The target is a transcriptional regulator from Cupriavidus, possibly a single domain of it.

Target sequence: MKLAEYLESTKTSQAAFAKGLGVSQGLVYQWIAGKRPVSAEQCPLIERLTDGAVTCEELNDKVDWAFVRGSGDRAAV

Starting nanobody, numbered sequentially along the chain: QVQLVESGGGLVQAGGSLKVSCAASGRDEHLFVMAWFRQAPGKEREFVSGISVNGRAHYADSVKGRFTISRDNTKNTVSLQMDSLKPEDTAVYYCAASDRFILGGYRARNFAYWGQGTQVTVSS

Computed backbone of the complex, before any changes:
């Protein structure tokens, strides 16, 4: 689901989400407003911390996540 | 600030069932994780079960299949249904909560809020 939908479904304010991650509320606002993509480093963290509810693809459309996810499969061979 | 109050502890025979509950008050804080820890006399406090705000549950291996954690976000309550109880489950059970996301497992140091505990005693 999108980050805004996750916040609504969990009754989480932008301020509470920022506190939970240890980032500024202004940064969370910029993410929700579409003014800034979530950094490539933070996307996997948010996906993991939301238990997969919010995916990297939903947080950032500038990264080739299909390729990134495929490197784990190659490592397992 | 958040205050946690446990209830539902008591004495039960081995093989029996018991449900403990925890109510959180002080609605200024969003609780991303609520959990149960337990401490037997002379032992360190150990993780029992935890549940995230989106309902994902985690269990210590020693209680998997016997204990079920549940959470009501509208009432800010967490419950632990304990079935097939053993004398080894005898402990003080503590409710814990975090207003932060938790990485790397559910360790006591990751929780900012604690209840005073409720005694669970399982007789043989």
């Amino acid at each position: 689901m999108k980050l805004a939908e996750y916040l609504e479904s969990t009754k989480t304010s932008q301020a509470a989400f920022a506190k939970g991650l240890g980032v500024s509320q202004g940064l969370v606002y910029q993410w929700i407003a579409g003014k800034r993509p979530v950094s490539a480093e933070q996307c996997p963290l948010i996906e993991r911390l939301t238990d997969g509810a919010v995916t990297c693809e939903e947080l950032n459309d500038k990264v080739d996540w299909a390729f990134v996810r495929g490197s784990g499969d190659r490592a397992a061979v | 600030q958040v205050q946690l109050v446990e209830s539902g502890g008591g004495l039960v025979q081995a093989g029996g069932s018991l449900k403990v509950s925890c109510a959180a008050s002080g609605r200024d804080e969003h609780l991303f994780v609520m959990a149960w820890f337990r401490q037997a006399p002379g032992k360190e406090r150990e993780f029992v079960s935890g549940i995230s705000v989106n309902g994902r549950a985690h269990y210590a291996d020693s209680v998997k299949g016997r204990f079920t954690i549940s959470r009501d976000n509208t009432k800010n309550t967490v419950s632990l249904q304990m079935d097939s109880l053993k004398p080894e489950d005898t402990a003080v059970y503590y409710c814990a909560a975090s207003d932060r996301f938790i990485l790397g497992g559910y360790r006591a140091r990751n929780f900012a809020y604690w209840g005073q505990g409720t005694q669970v005693t399982v007789s043989s």

All structures and binding changes described here are computer predictions, not laboratory measurements.

Q: In CDR2, the binder's Asn54 hydrogen-bonds to the backbone of the target's Thr50. What does Asn54Met do?

A: Predicted binding is essentially unchanged. Methionine gives up the hydrogen bond and rests against the target's Tyr6 and Ala53, so the new nonpolar contact may roughly repay the polar one lost. The starting design remains the baseline, the best design so far.

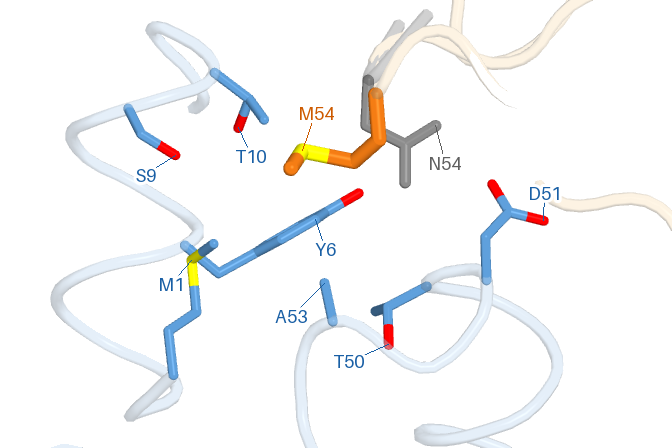
Asn54Met near the target's Tyr6, Thr50 and Ala53, with the old side chain gray, the new one orange and target residues blue. Here and below, any dashes link polar atoms that lie close in one sampled model; some don't hold up in repeat predictions, and the text doesn't count them.

Q: The binder's Arg56, also in CDR2, lies against the target's Asp51. How does Arg56Lys compare?

A: The calculation sees little difference, and arginine stays. Lysine touches Asp51 too, while the binder's Arg100 loses contact with the target's Gly20. Both side chains are long and positive, which probably makes them similar neighbors for an aspartate.

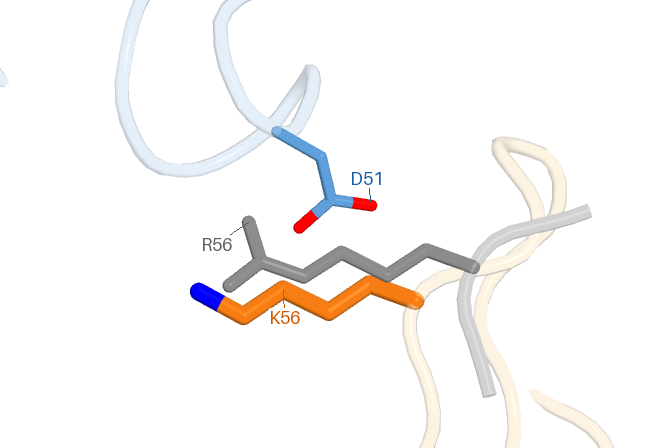
Arg56Lys beside the target's Asp51.

Q: In CDR3, the binder's Ile102 only grazes the target's Leu49. What comes of Ile102Val?

A: This candidate is level with the baseline in silico and is not kept. Valine brushes Leu49 just as lightly. The position seems too peripheral for one methyl group to matter.

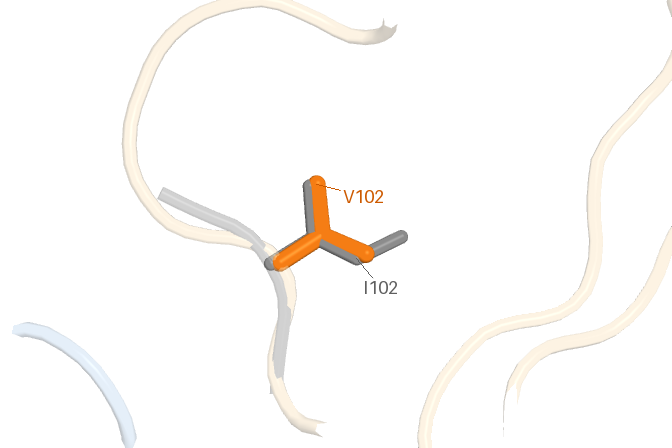
Ile102Val, with no target residue close enough to be drawn.

Q: What about Asn54Glu, at the binder position that hydrogen-bonds to the backbone of the target's Thr50?

A: Predicted binding is reduced, so the swap is dropped. The candidate cannot be placed reliably on the target, leaving no new contacts to interpret. One plausible cause is charge, since glutamate would bring a carboxylate close to the target's negative Asp51.

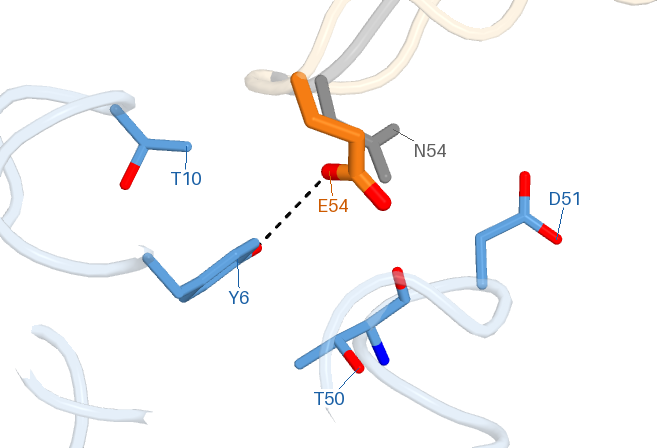
Asn54Glu with the target's Tyr6, Thr10, Thr50 and Asp51.

Q: Asn54Gln lengthens that same link to the target's Thr50 by one carbon and keeps the amide. How does it fare?

A: It neither gains nor loses appreciably in the prediction, and the baseline stands. Glutamine hydrogen-bonds to the target's Tyr6 and the backbone of Leu49, and lies against Tyr6 and Thr50. The binder's Asp99 settles against the target's Lys19, but Ser52 loses its bond to the target's Asp51 and Val53 leaves the target's Thr10. These shifts appear to cancel. Glutamine is about the size of glutamate, which supports charge as the previous candidate's problem.

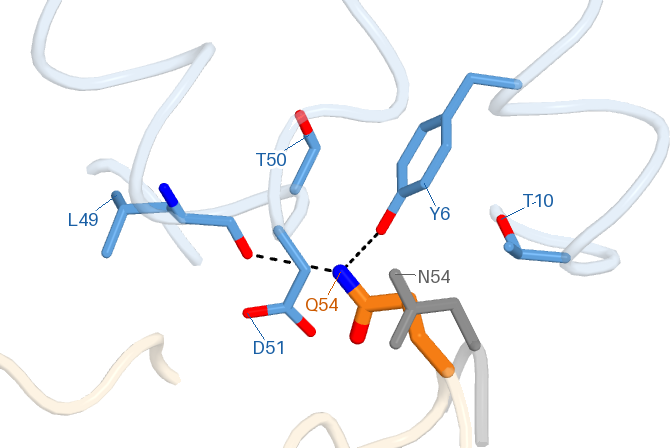
Asn54Gln among the target's Tyr6, Leu49, Thr50 and Asp51.

Q: The binder's Arg100, in CDR3, hydrogen-bonds to the backbone of the target's Lys19 and touches Gly20. What follows from Arg100Asn?

A: The candidate is predicted to bind more weakly and is set aside. Its placement is uncertain, so any explanation is tentative. Those target residues lie at the end of a helix, where exposed backbone carbonyls welcome a positive group, and asparagine has neither arginine's charge nor its reach.

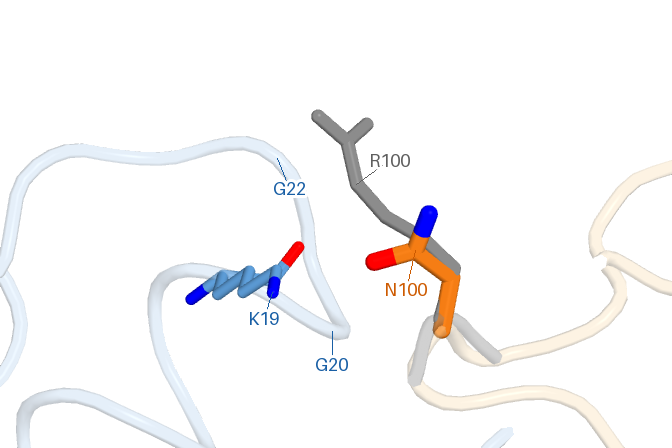
Arg100Asn near the target's Lys19, Gly20 and Gly22.

Q: In CDR2, the binder's Ser52 hydrogen-bonds to the target's Asp51. What is the effect of Ser52Thr?

A: Predicted binding is improved, and this candidate becomes the baseline. Threonine keeps the bond to Asp51. Elsewhere, the binder's Asn54 gains a hydrogen bond to the target's Tyr6 and Asp99 leans on the target's Lys19, while Val53 eases away from the target's Thr10. The branched side chain may hold the hydroxyl and the surrounding loop in a more useful position.

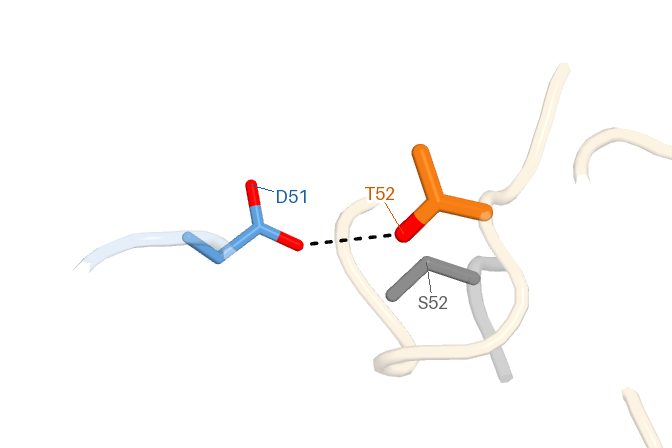
Ser52Thr beside the target's Asp51.

Q: The binder's His30, in CDR1, hydrogen-bonds to the target's Thr12 and sits against Thr12 and Ala16. How does His30Lys perform?

A: It comes out ahead in the prediction and joins Thr52 in the baseline. Lysine still touches Thr12, but its hydrogen bond goes to the backbone of the target's Thr10. The binder's Asn54 also gains contact with the target's Thr50. Thr10 closes a helix, and a flexible side chain with a positive tip is probably well suited to reaching a carbonyl there.

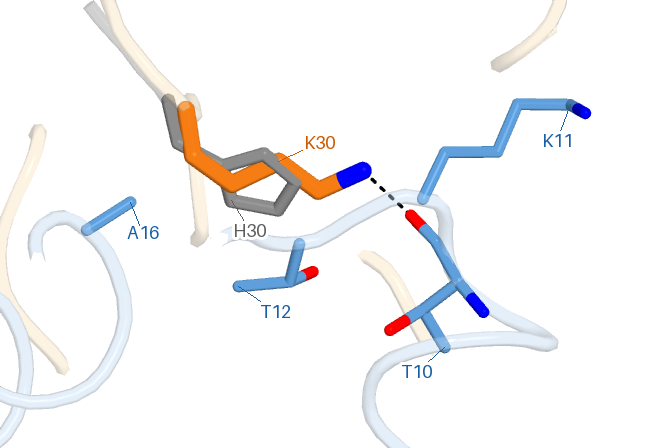
His30Lys with the target's Thr10, Lys11, Thr12 and Ala16.

Q: In CDR3, the binder's Leu103 rests on the target's Leu45, Arg48 and Leu49. What happens with Leu103Asn?

A: The calculation favors it, and Asn103 is carried forward. Asparagine trades leucine's nonpolar contacts for a hydrogen bond to Arg48. This spot may be a partly exposed rim of the target's leucine patch, where a polar side chain is more comfortable than the nearby leucines would suggest.

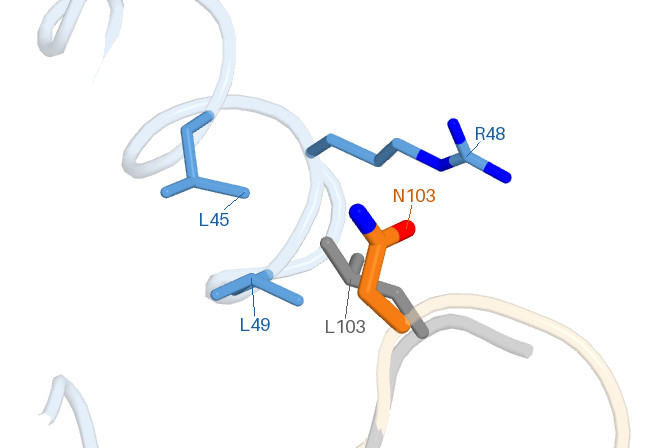
Leu103Asn next to the target's Leu45, Arg48 and Leu49.

Q: In the current baseline, the binder's Asn54 hydrogen-bonds to the target's Tyr6 and Asp51 and also touches Thr50. What does Asn54Met do in this setting?

A: This time it outperforms the baseline in silico and is adopted. Methionine lies against the target's Tyr6, Asp51 and Ala53, and the binder's Thr52 gains close contact with Asp51. The same swap was neutral in the starting design, so its value evidently depends on context. Neighboring Thr52 may help seat the methionine, but Lys30 and Asn103 have also arrived since then, and no candidate separates their influence.

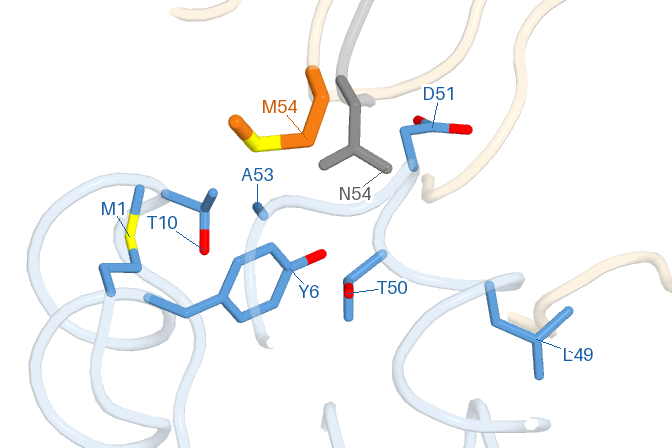
Asn54Met in the updated binder, near the target's Tyr6, Thr50, Asp51 and Ala53.

Q: The binder's Asn103 is now modelled against the target's Leu45, without its bond to Arg48. How does Asn103Arg compare?

A: Predicted binding stays about the same, and asparagine is retained. Arginine stretches along the target's Leu45 and Leu49 and hydrogen-bonds to the backbone of Leu21. The cost of ordering a long side chain, or of bringing positive charge near the target's Arg48, may offset those contacts. The position appears to accept quite different polar residues.

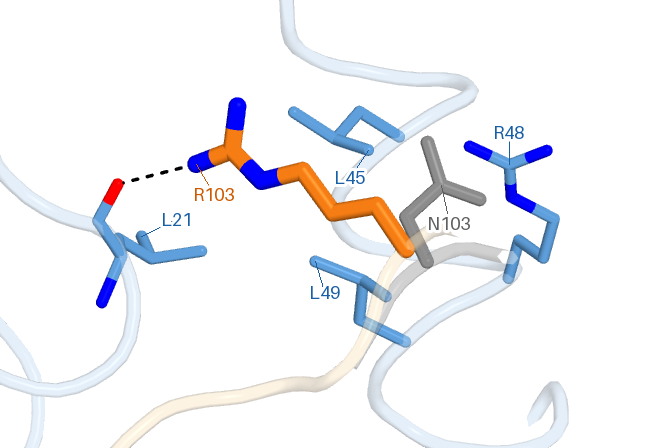
Asn103Arg among the target's Leu21, Leu45, Arg48 and Leu49.

Q: The binder's Val53, in CDR2, makes only glancing contact with the target's Tyr6 and Thr10. What does Val53Thr bring?

A: The candidate falls far behind in the prediction, so valine stays. Threonine does lie against Thr10, and the contacts do not explain so large a drop. Since the two side chains have nearly the same shape, a hydroxyl may be unwelcome here, whether for the interface or for the loop's own conformation.

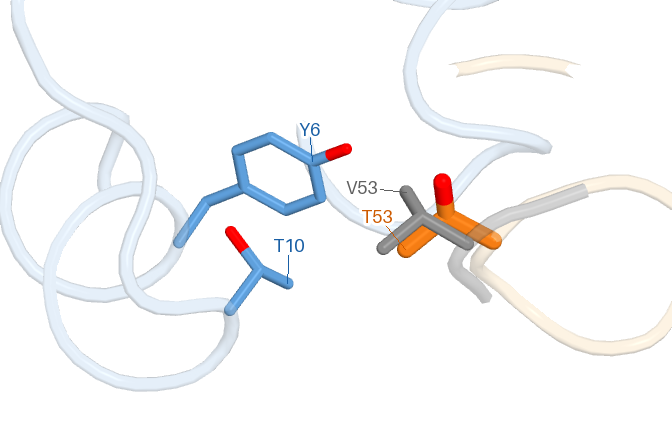
Val53Thr near the target's Tyr6 and Thr10.

Q: At this stage the binder's Arg100 simply rests against the target's Gly20. How does Arg100Leu fare?

A: It is strongly disfavored by the calculation and is discarded. No dependable binding arrangement emerges. Both a polar and a nonpolar replacement have now done worse than arginine, which suggests that its length or positive charge matters more than its modest contact implies.

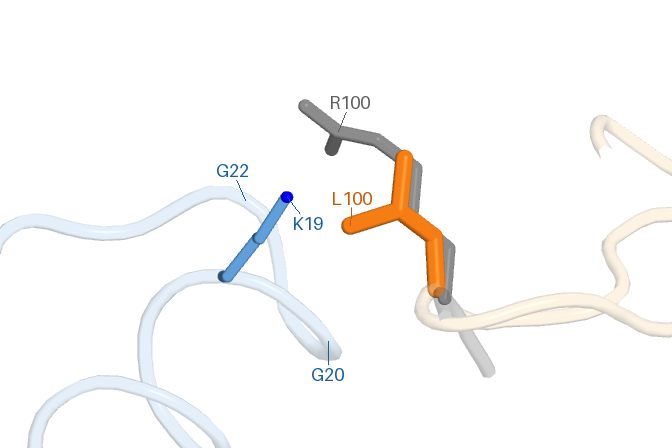
Arg100Leu laid onto the earlier design's pose, with the target's Lys19, Gly20 and Gly22.

Q: In CDR1, the binder's Glu29 forms a salt bridge with the target's Lys19. What is the result of Glu29Asp?

A: This candidate is predicted to bind much more weakly, and glutamate is kept. The modelled complex is too uncertain to read contacts from. Aspartate has the same charge but is one carbon shorter, so it may fall short of Lys19 or alter the loop's shape.

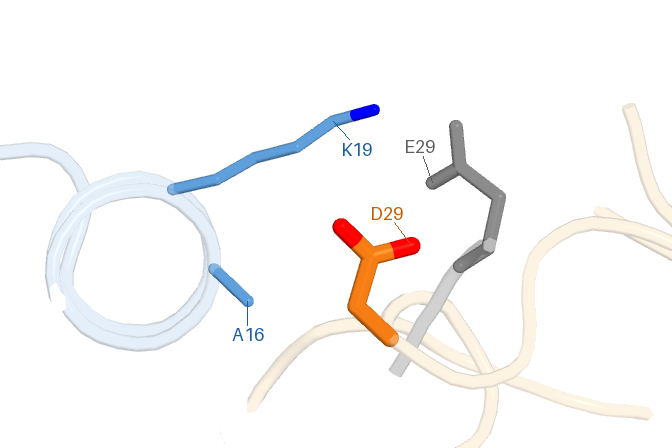
Glu29Asp laid onto the earlier design's pose, with the target's Ala16 and Lys19.

Q: The binder's Phe101, in CDR3, nestles among the target's Phe17, Gly20, Leu21 and Leu49, and its backbone hydrogen-bonds to that of Gly20. What does Phe101Ile do?

A: It underperforms in silico and is not taken up. Isoleucine keeps the backbone bond and touches the target's Leu45, Arg48 and Leu49, but no longer lies against Phe17 or Leu21. The binder's Phe32 shifts from the target's Ala16 and Gly20 to Phe17 and Leu49, and Lys30 gains contact with the target's Thr10. The smaller, branched side chain probably fills this hydrophobic hollow less well than a flat ring, even with its neighbors adjusting.

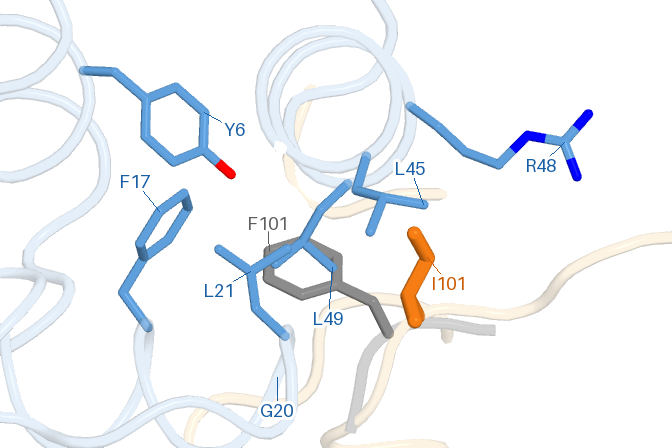
Phe101Ile with the target's Phe17, Gly20, Leu21, Leu45, Arg48 and Leu49.

Q: The binder's Asp99, also in CDR3, lies against the target's Lys19 and forms a salt bridge with it. What about Asp99Asn?

A: Predicted binding hardly moves, and the baseline keeps aspartate. Asparagine loses the salt bridge and only skims the target's Lys19 and Gly20. That bridge seems dispensable, perhaps because the binder's Glu29 already offers Lys19 a negative partner.

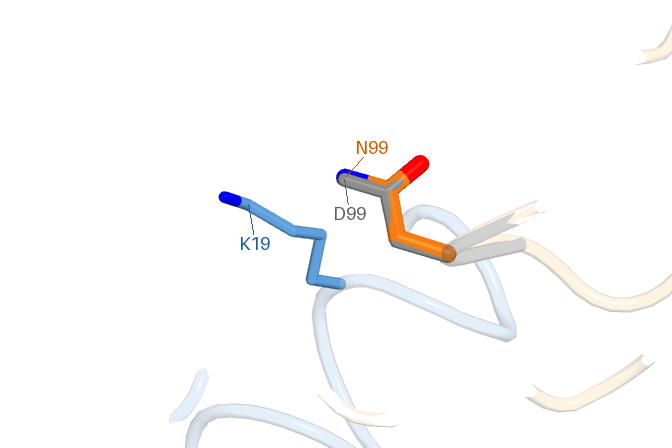
Asp99Asn beside the target's Lys19.

Q: The binder's Thr52 hydrogen-bonds to the target's Asp51 and fits closely against it. How does Thr52Asn compare?

A: It comes out behind in the prediction, so threonine remains. Asparagine keeps the hydrogen bond but loses the close fit. The binder's Met54 also parts from Asp51 and Asp99 loosens against the target's Lys19, although Lys30 gains contact with the target's Ala16. Serine, threonine and asparagine all bond to Asp51, so threonine's advantage probably lies in its shape.

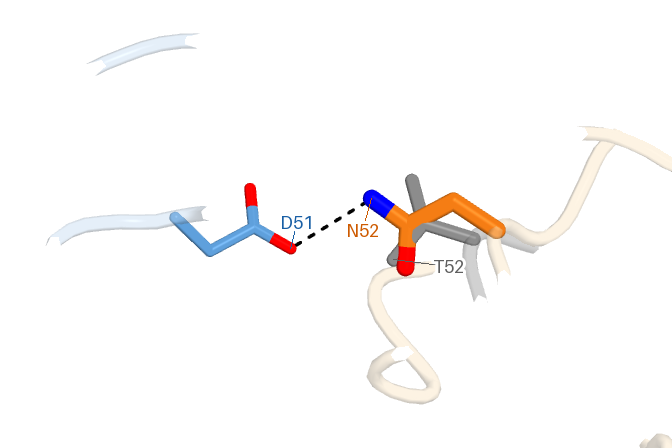
Thr52Asn beside the target's Asp51.

Q: Which design is best overall?

A: It is the one carrying His30Lys + Ser52Thr + Asn54Met + Leu103Asn. It is predicted to bind far more tightly than the starting nanobody, and its interface is modelled with confidence.

Final sequence: QVQLVESGGGLVQAGGSLKVSCAASGRDEKLFVMAWFRQAPGKEREFVSGITVMGRAHYADSVKGRFTISRDNTKNTVSLQMDSLKPEDTAVYYCAASDRFINGGYRARNFAYWGQGTQVTVSS

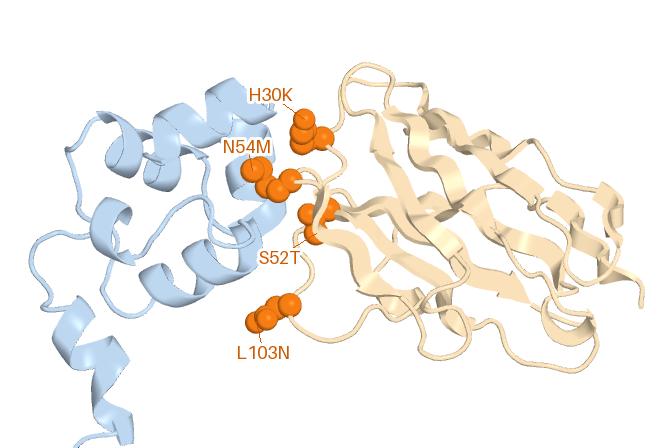
The whole final complex, with the target pale blue, the binder pale orange and side chains that differ from the start shown as orange spheres.

Q: What does this target want from a binder?

A: The predictions favor an aromatic center with well-placed polar groups around it. The binder's Phe101 fills the hollow formed by the target's Phe17, Gly20, Leu21 and Leu49, while Phe32, never swapped, covers the target's Thr12, Ala16 and Gly20. Around that helix, the favored binder residues are a full-length glutamate at 29 for the target's Lys19, lysine at 30 for the backbone of Thr10, and arginine at 100 beside Gly20.

Near the target's Tyr6 and Asp51, the calculation prefers threonine at binder position 52, nonpolar valine at 53 and, with the other retained swaps present, methionine at 54. Beside the target's Leu45 and Arg48, position 103 does better with a polar residue than with leucine. There is room for variation in lysine at 56, valine at 102, asparagine at 99 and arginine at 103.

The predictions argue against shortening Glu29, replacing Arg100 with a shorter neutral residue, trading the ring at 101 for isoleucine, or placing asparagine at 52, a hydroxyl at 53 or a negative charge at 54. Light contact is no guarantee that a position is free to change, since swaps at 53 and 100 bring some of the largest predicted losses.